How does a small protein grip a site built largely from loops? Ours lay on a GntR family transcriptional regulator from a Planctomycetota bacterium, where a stretch rich in proline and arginine sat beside helical surface. Prolines offer nonpolar rings but no backbone NH, and every polar group buried by a binder needs a partner to replace its water.

The target, possibly one domain of the protein: MDPLTVDPRRPAPPSRQLVEGLLDRIASGVLGPGERLPSVRALAADVLVNPNTVGKAYRDLEALGVAAGRTGSGVYVTDDARERARELRGGETRDDLVRAWGAARAAGHRENDLLTLLGVEPAVASEGNER

The starting design, a 76-residue minibinder: MKIKIYIFAAYLADGDRTLREVVELENVKLTREELKELIKINAEEGEKILKKLGKKLGFKNVDNIEFAERVEAEEE

This is the structural model for those sequences.
Amino acid sequence: MDPLTVDPRRPAPPSRQLVEGLLDRIASGVLGPGERLPSVRALAADVLVNPNTVGKAYRDLEALGVAAGRTGSGVYVTDDARERARELRGGETRDDLVRAWGAARAAGHRENDLLTLLGVEPAVASEGNER
Amino acid sequence: MKIKIYIFAAYLADGDRTLREVVELENVKLTREELKELIKINAEEGEKILKKLGKKLGFKNVDNIEFAERVEAEEE
């Protein structure tokens, strides 16, 4: 999994980018139940954002039920966070992939060429699909 | 130090509306102290610009400015 980053070239605010990246890590299992998230200051320094940006991202994760604060101890991944994160991100990432696939097909890319680009071995060609 | 790419962005969001101010430098040679000063200036001025614009456009909370930056640099 790539490092968690914020890209200032993206129009989405940094707190949304952090929420997406953290949800992806929870959905993939890189961040597991009961795991403590970095302190606000530490993460802000790591991803080069101001601390209120991380604070907002953590509050948003809490509102989504994937993180919970413990007074004096920090913010922790909840027990059912992976299932919730998969539901939230799975739909979005599936839609992104379908949209990109459709755009590439509309631009003239052939299905087997796209599968090869992704590193997926094409099945035996059928109905005129070429290898 | 030679900066290959430095990008600073400041964001002010209100629902679906987002104001974004971006400064981008490419192939600029700076000392580490000059880079630190540039980062400070970008944050201060970006905040001023977005607060003024947010007020004129009727944004409800102009104090919630988010910052992000990215630096790719080579040591000499």
């Amino acid at each position: 999994m790539d490092p968690l980053t914020v890209d200032p070239r993206r129009p989405a605010p940094p707190s949304r980018q952090l929420v997406e990246g953290l949800l992806d890590r929870i959905a993939s299992g890189v961040l597991g139940p009961g795991e403590r998230l970095p302190s606000v200051r530490a993460l802000a320094a790591d991803v080069l954002v101001n601390p209120n940006t991380v604070g907002k991202a953590y509050r948003d994760l809490e509102a989504l039920g994937v993180a919970a604060g413990r007074t004096g101890s920090g913010v922790y991944v909840t027990d059912d966070a992976r299932e919730r994160a998969r539901e939230l991100r799975g739909g979005e990432t599936r839609d992104d992939l379908v949209r990109a696939w459709g755009a590439a097909r509309a631009a003239g890319h052939r299905e087997n060429d796209l599968l090869t680009l992704l590193g997926v071995e094409p099945a035996v060609a059928s109905e005129g699909n070429e290898r | 130090m030679k900066i290959k790419i430095y990008i600073f962005a400041a964001y002010l969001a209100d629902g679906d509306r987002t104001l974004r101010e971006v400064v981008e430098l490419e192939n600029v040679k700076l000392t580490r102290e000059e880079l630190k000063e540039l980062i400070k200036i970008n944050a201060e001025e970006g905040e001023k610009i977005l607060k003024k614009l947010g007020k004129k456009l009727g944004f409800k909370n102009v104090d919630n400015i988010e910052f992000a930056e990215r630096v790719e640099a080579e040591e000499e």

All structures and outcomes here were computed, and none was checked by experiment. A script chose the edits, always in the binder, and each candidate was compared with the template, the best design up to that point.

## Candidate 1

The affinity of Glu24→Ile + Glu69→Gln was estimated to be lower than the template's. Glu24, on the binder's second strand, had formed a salt bridge with target Arg9, which isoleucine could not replace. On the third strand, Gln69 kept the backbone hydrogen bond and packing with target Leu48, and added a hydrogen bond there. The lost bridge seemed the likelier cost, although contacts also slipped elsewhere.

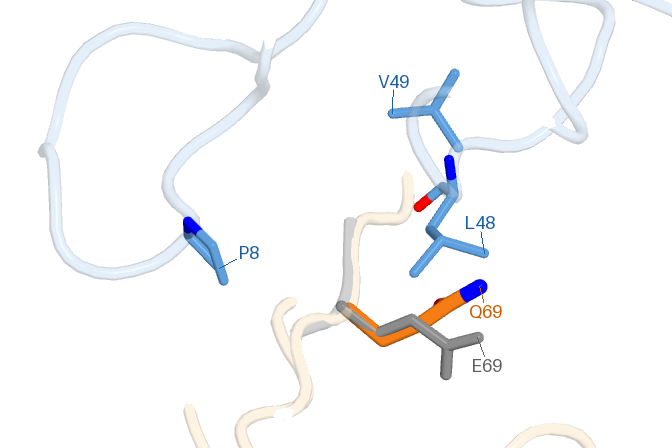
Glu69→Gln near target Pro8, Leu48 and Val49, with the old side chain gray, the new one orange and the target's residues blue. In every panel, a dashed line is a polar contact in that particular model; a bond that most other predictions lack is treated as absent in the text.

## Candidate 2

In silico, the affinity of Tyr11→Trp + Glu66→Asp + Glu69→Met declined sharply. No reliable pose emerged, leaving only the old contacts to reason from. Tyr11, on the first strand, had lain along target Pro11 to Pro14 and hydrogen-bonded to the backbone of Pro8 and Arg10. Glu66, on the third, had hydrogen-bonded to target Ser15. Tryptophan lacks the hydroxyl and aspartate has less reach, so either could have hurt.

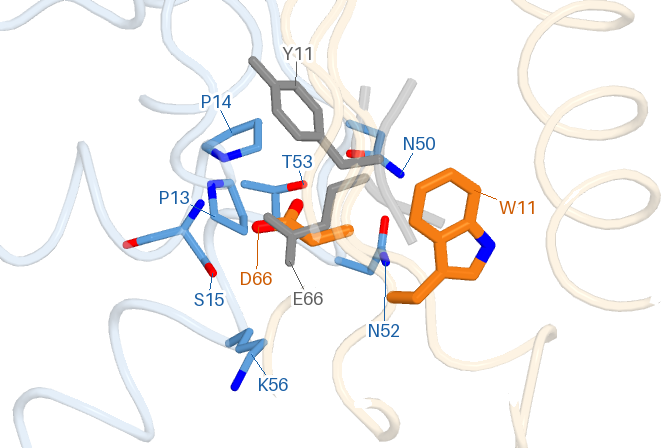
Glu66→Asp and Tyr11→Trp, laid onto the template's pose, with target Pro13, Pro14, Ser15 and Thr53.

## Candidate 3

As for Ala9→Lys + Arg20→Lys, predicted binding suffered badly, and the binder could not be placed with confidence. Ala9, on the first strand, had rested against target Pro8, while Arg20, on the second, had hydrogen-bonded to the target backbone from Pro8 to Arg10. Lysine keeps arginine's charge but lacks its broad fan of donors, and a lysine at position 9 may have crowded the proline.

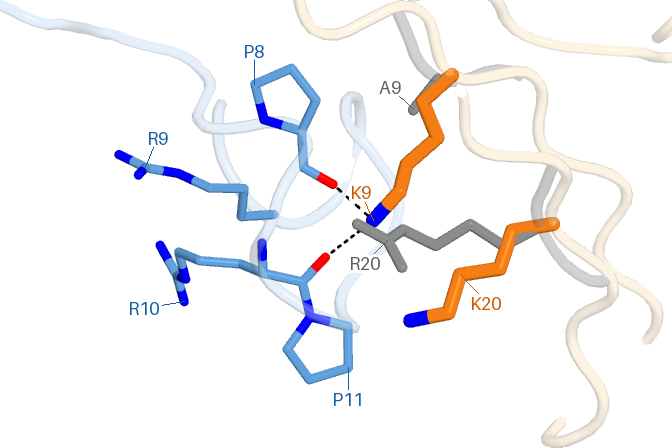
Arg20→Lys and Ala9→Lys beside target Pro8, Arg9, Arg10 and Pro11.

## Candidate 4

The modeled complex suggested that Ala68→Leu + Glu69→Asp greatly loosened binding. Ala68, on the third strand, had tucked its methyl against target Pro8 and Pro14. Perhaps leucine did not fit, or aspartate, a poor strand former, upset the pairing with target Leu48. Without a trustworthy pose, these remained guesses.

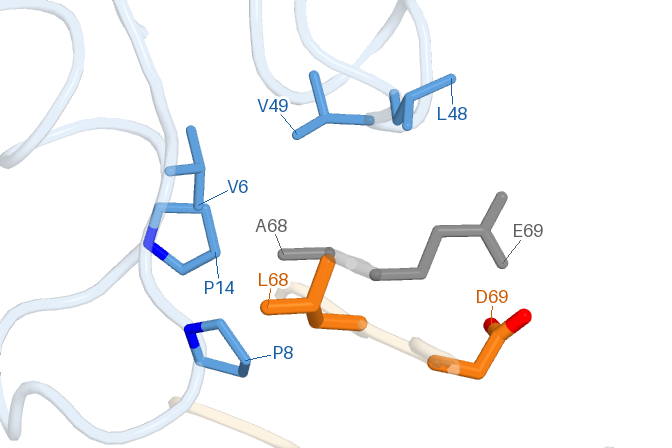
Ala68→Leu and Glu69→Asp near target Pro8, Pro14 and Leu48.

## Candidate 5

Next came Phe67→Leu + Ala68→Pro + Glu69→Lys, and the prediction was much weaker binding, with no settled pose. This stretch had used its backbone to bond with target Asn50 and Leu48, and Phe67 had also leaned on Asn50. Proline restricts the backbone and removes an NH, so it may have distorted the strand.

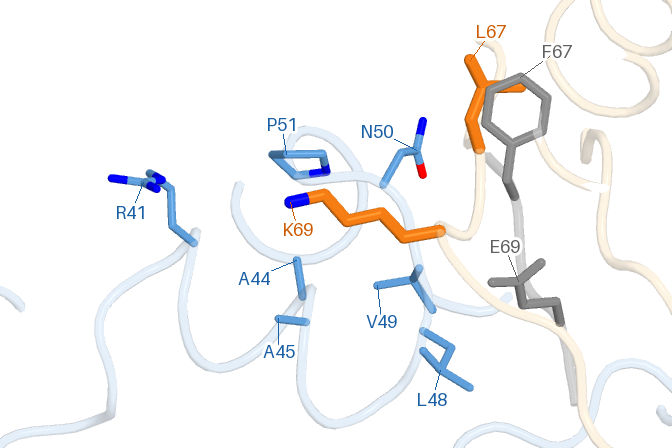
Glu69→Lys and Phe67→Leu, overlaid on the template's pose, near target Leu48, Val49 and Asn50.

## Candidate 6

Carrying Ile5→Gln + Glu66→Arg + Glu69→Asp, the computed complex appeared far less stable than the template's, and its arrangement was uncertain. Ile5, on the first strand, had only grazed target Arg9. The more obvious suspect was Arg66, which replaced the hydrogen-bond acceptor facing target Ser15 with a long, positively charged donor.

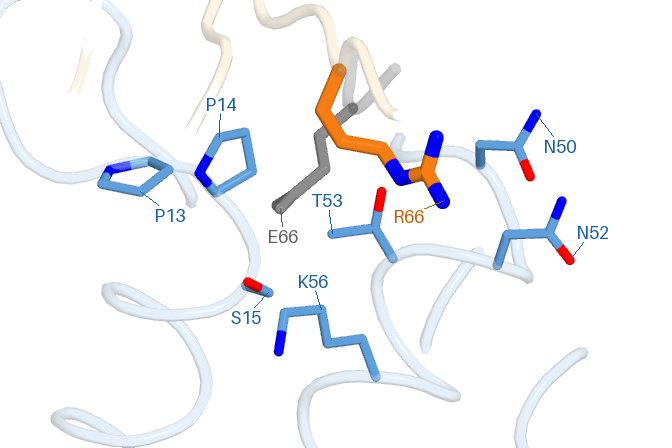
Glu66→Arg among target Pro14, Ser15, Thr53 and Lys56.

## Candidate 7

For Arg20→Ile + Ala68→Glu + Arg70→Asp, estimated affinity fell far below the template's, and no convincing pose was found. Isoleucine could not reproduce Arg20's hydrogen bonds to the target loop. Ala68 and Arg70 had both touched target Pro8, and carboxylates would probably be poor company for that nonpolar ring.

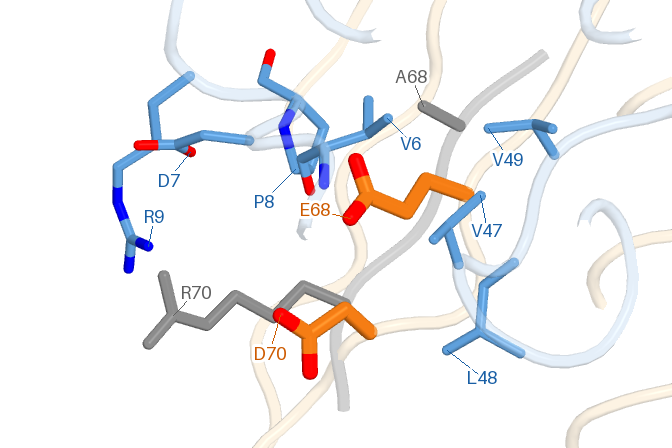
Ala68→Glu and Arg70→Asp, placed on the template's pose, near target Asp7, Pro8 and Arg9.

## Candidate 8

In silico, the affinity of Asn64→Asp + Phe67→Tyr improved, and this became the template. Asn64, in the loop before the third strand, had made no lasting target contact. Asp64 hydrogen-bonded to target Asn52 and formed a salt bridge with Lys56, which now also paired with binder Glu66. Tyr67 simply kept phenylalanine's contacts with target Asn50. Charge pairing was thus the plausible explanation, though neither edit was tried alone.

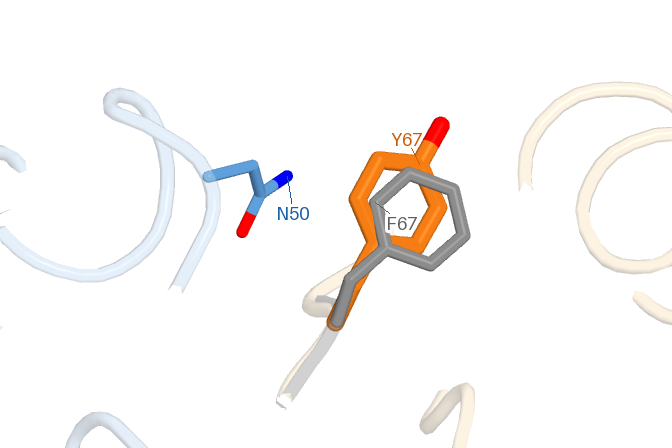
Phe67→Tyr beside target Asn50.

## Candidate 9

When it came to Ala68→Leu + Arg70→Met, predicted binding suffered heavily, leaving no dependable pose. Arg70 had packed against target Pro8 while sitting near the like charge of Arg9, so a neutral replacement might have brought relief. But leucine again replaced the small alanine against target Pro14, and crowding may have outweighed any benefit.

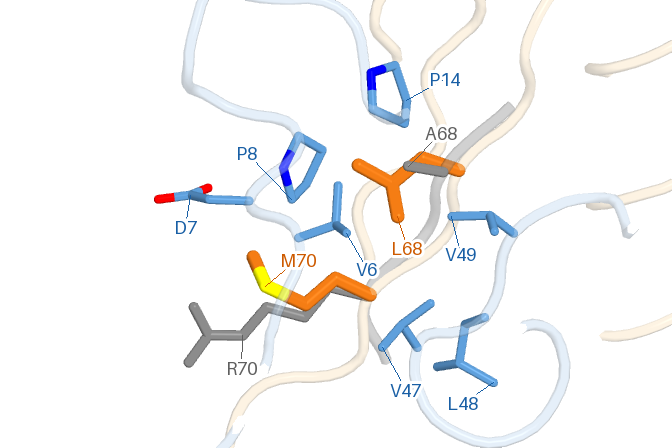
Ala68→Leu and Arg70→Met near target Pro8, Pro14 and Leu48.

## Candidate 10

Modeling suggested that Glu66→Asn + Tyr67→His loosened binding greatly, without revealing a clear pose. Glu66 had been serving both target Ser15 and Lys56, and asparagine offers neither its length nor its charge. Histidine also put a smaller ring against target Asn50.

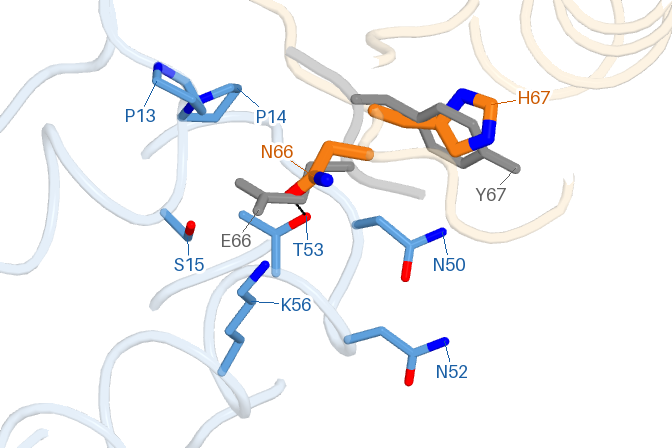
Glu66→Asn and Tyr67→His near target Ser15, Asn50 and Lys56.

## Candidate 11

We then saw Glu66→Met + Arg70→Lys, predicted to reduce binding severely. The binder's position was unresolved. Lys70 preserved the charge near target Pro8 and Arg9. Methionine roughly preserved glutamate's length, but probably could not stand in for a carboxylate at target Ser15 and Lys56.

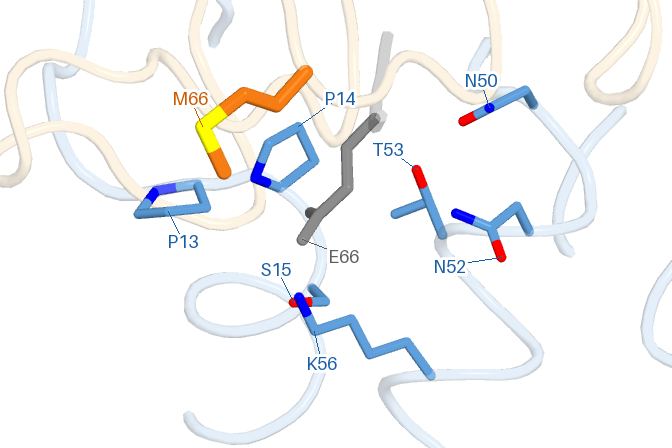
Glu66→Met, superimposed on the template's pose, with target Pro14, Ser15, Thr53 and Lys56.

## Candidate 12

With Ala68→Trp + Glu69→Ile + Arg70→Val, the modeled complex looked far less stable and had no well-defined geometry. These positions had met target Pro14, Leu48 and Pro8, respectively. Isoleucine and valine generally suit strands, so suspicion fell on the large indole taking the place of a methyl.

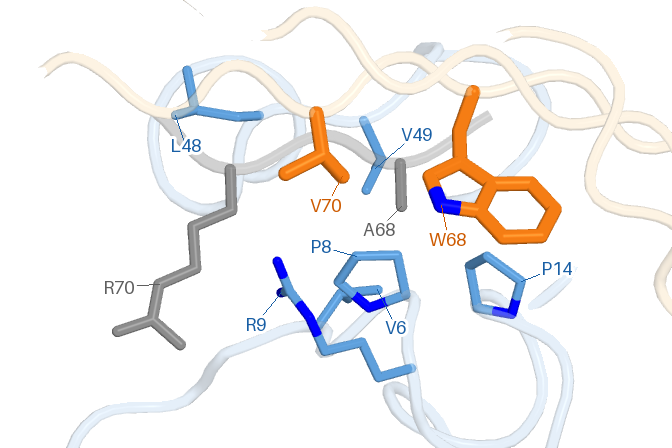
Ala68→Trp and Arg70→Val near target Pro8, Arg9 and Pro14.

## Candidate 13

The affinity of Arg20→Glu + Asp64→Glu + Glu69→Ala was estimated to be much lower than the template's, again without a credible pose. Glu20 would present a negative charge to backbone carbonyls of the target loop, where arginine had donated hydrogen bonds. Lengthening Asp64 may also have spoiled its fit to target Asn52 and Lys56.

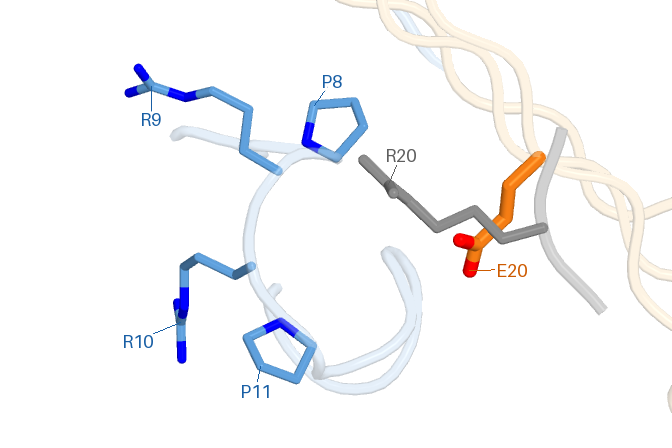
Arg20→Glu beside target Pro8, Arg9, Arg10 and Pro11.

## Candidate 14

Computed affinity for Ile7→Thr + Glu69→Ile declined steeply. Ile7, on the first strand, had packed against target Pro8 and Arg9, whereas threonine only brushed Pro8. Binder Tyr11 also lost its hydrogen bonds to that loop. Ile69 kept the contacts with target Leu48, and binder Ile39 and Glu47 gained contacts with target Leu48 and Asn50, respectively. Apparently these could not make up for a weaker hold on the loop.

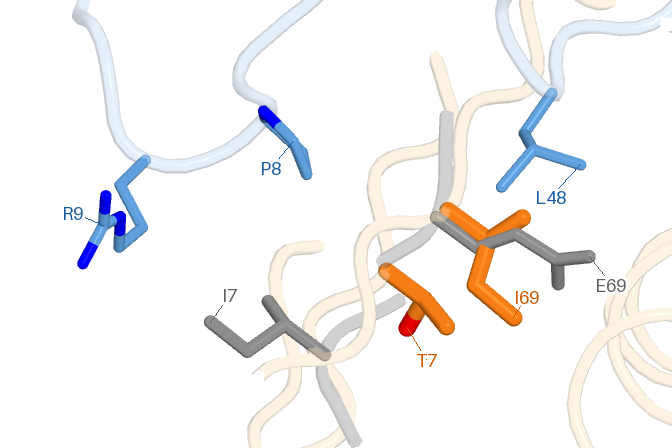
Glu69→Ile and Ile7→Thr with target Pro8, Arg9 and Leu48.

## Candidate 15

In the case of Gly15→Trp + Glu66→His + Tyr67→Ile, predicted binding suffered greatly, and no pose could be trusted. Gly15, in a binder loop, had just skimmed target Arg16, and tryptophan may have strained that turn. Histidine gave up the negative charge facing target Lys56, and isoleucine removed the ring against Asn50.

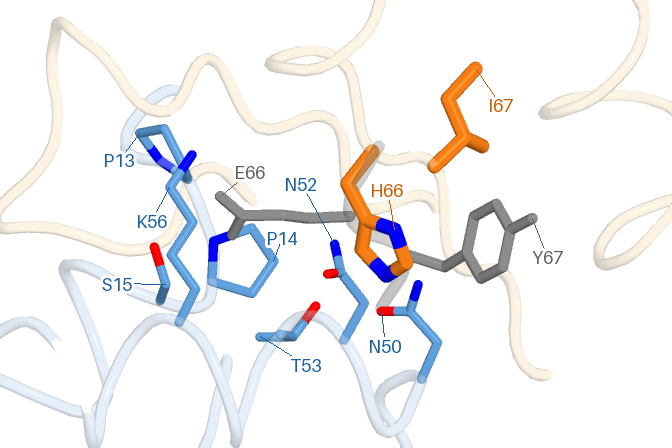
Glu66→His and Tyr67→Ile, set onto the template's pose, near target Ser15, Asn50 and Lys56.

## Candidate 16

The model suggested that Ala9→Leu + Arg20→Glu + Tyr67→Phe loosened binding drastically, with no firm placement. Phenylalanine had already made the same contacts with target Asn50 in the starting design. That pointed toward the lost Arg20 hydrogen bonds, or added bulk against target Pro8.

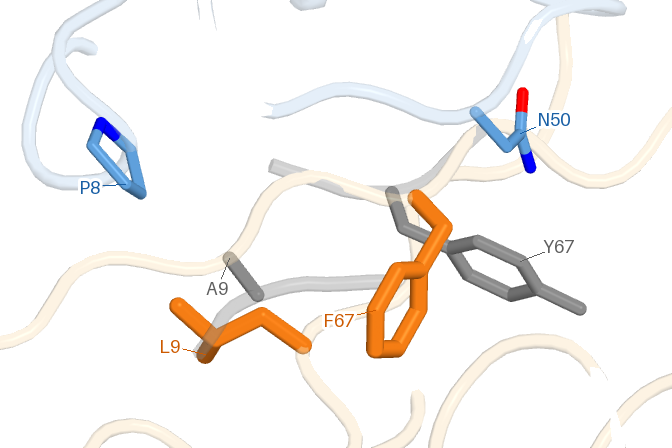
Tyr67→Phe and Ala9→Leu with target Pro8 and Asn50.

## Candidate 17

For Ala13→Leu + Gly15→Ser + Glu69→Arg, the prediction was greatly reduced binding. Ala13, on the first strand, and Gly15 had lightly touched target Pro13 and Arg16, and neither replacement held a contact. Arg69 kept the pairing with target Leu48. Binder Glu72 gained a salt bridge to target Arg9, while Asp64 and Glu66 lost some packing. These modest shifts did not explain so large a drop.

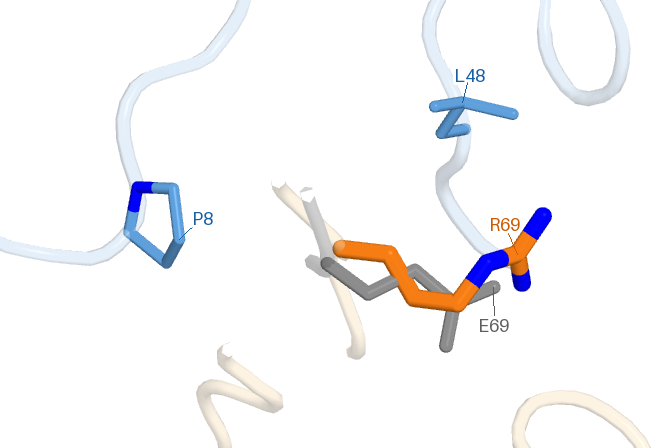
Glu69→Arg near target Pro8 and Leu48.

## Candidate 18

Carrying Ile7→Val + Ala13→Val + Glu69→Tyr, the computed complex appeared more stable, and it became the template. Val7 retained the packing on target Pro8 and Arg9 that threonine had largely lost. Val13 turned a glancing touch on target Pro13 into real packing, and Tyr69 kept the contacts with Leu48. A snugger nonpolar fit, with residues that favor strands, may have helped, but no edit could be credited individually.

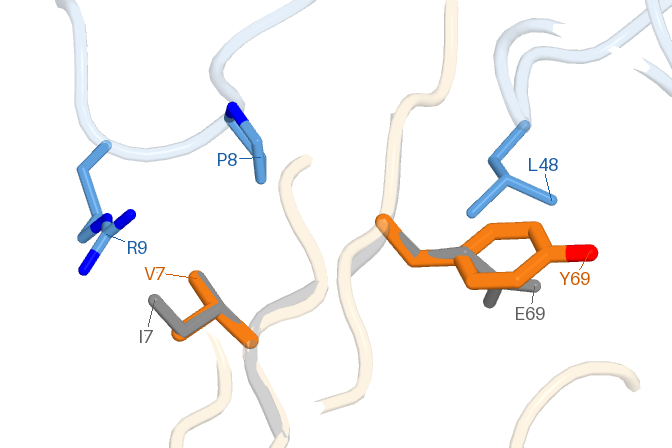
Glu69→Tyr and Ile7→Val with target Pro8, Arg9 and Leu48.

## Candidate 19

The affinity of Tyr11→Phe + Glu66→Gln + Tyr67→Phe was estimated to be far below the template's. Lacking the hydroxyl, Phe11 lost the hydrogen bonds to target Pro8 and Arg10 and packed only against Pro13 and Pro14. Gln66 still bonded to target Ser15, but the salt bridges from both positions 64 and 66 to target Lys56 vanished. Phe67 kept its contacts. Near-identical shapes, it seemed, could not replace a hydroxyl and a charge.

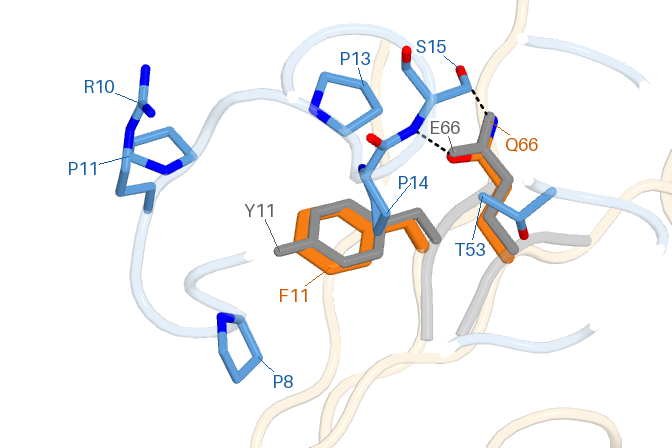
Tyr11→Phe and Glu66→Gln with target Pro8, Arg10, Pro14 and Ser15.

The best design overall was candidate 18, carrying Ile7→Val + Ala13→Val + Asn64→Asp + Phe67→Tyr + Glu69→Tyr. It was predicted to bind far better than the starting design, with a confidently modeled interface.

Its sequence: MKIKIYVFAAYLVDGDRTLREVVELENVKLTREELKELIKINAEEGEKILKKLGKKLGFKNVDDIEYAYRVEAEEE

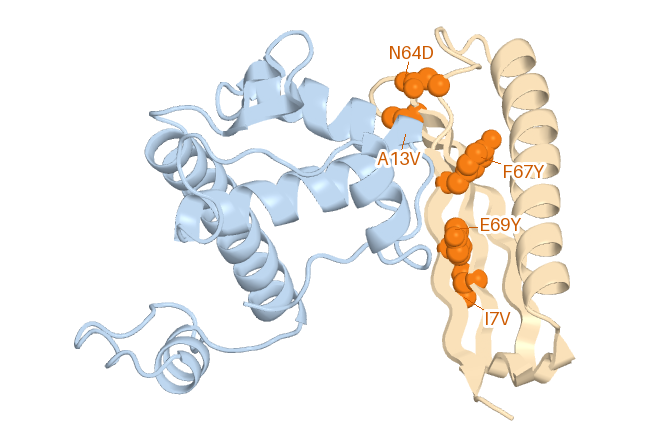
The whole final complex, target pale blue and binder pale orange, with side chains that differ from the start shown as orange spheres.

So what did this target want? Because edits came in groups, each preference remained an inference. Along the target's proline-rich loop, the predictions favored Tyr11 and Arg20 as hydrogen-bond donors to the backbone, with compact nonpolar side chains against the prolines: valine at binder positions 7 and 13, and alanine at 9 and 68. At the helical surface they favored the acids Asp64 and Glu66, which shared target Lys56 and bonded to Asn52 and Ser15, respectively. Between these regions, the binder's backbone paired with target Asn50 and Leu48, with an aromatic ring at position 67 and a pairing at 69 that survived several different side chains.

The predictions argued against bulk at positions 9 and 68, a polar side chain at 7, and proline in the third strand. They also gave no support to replacing Tyr11, Arg20 or Glu66, even with their closest chemical relatives.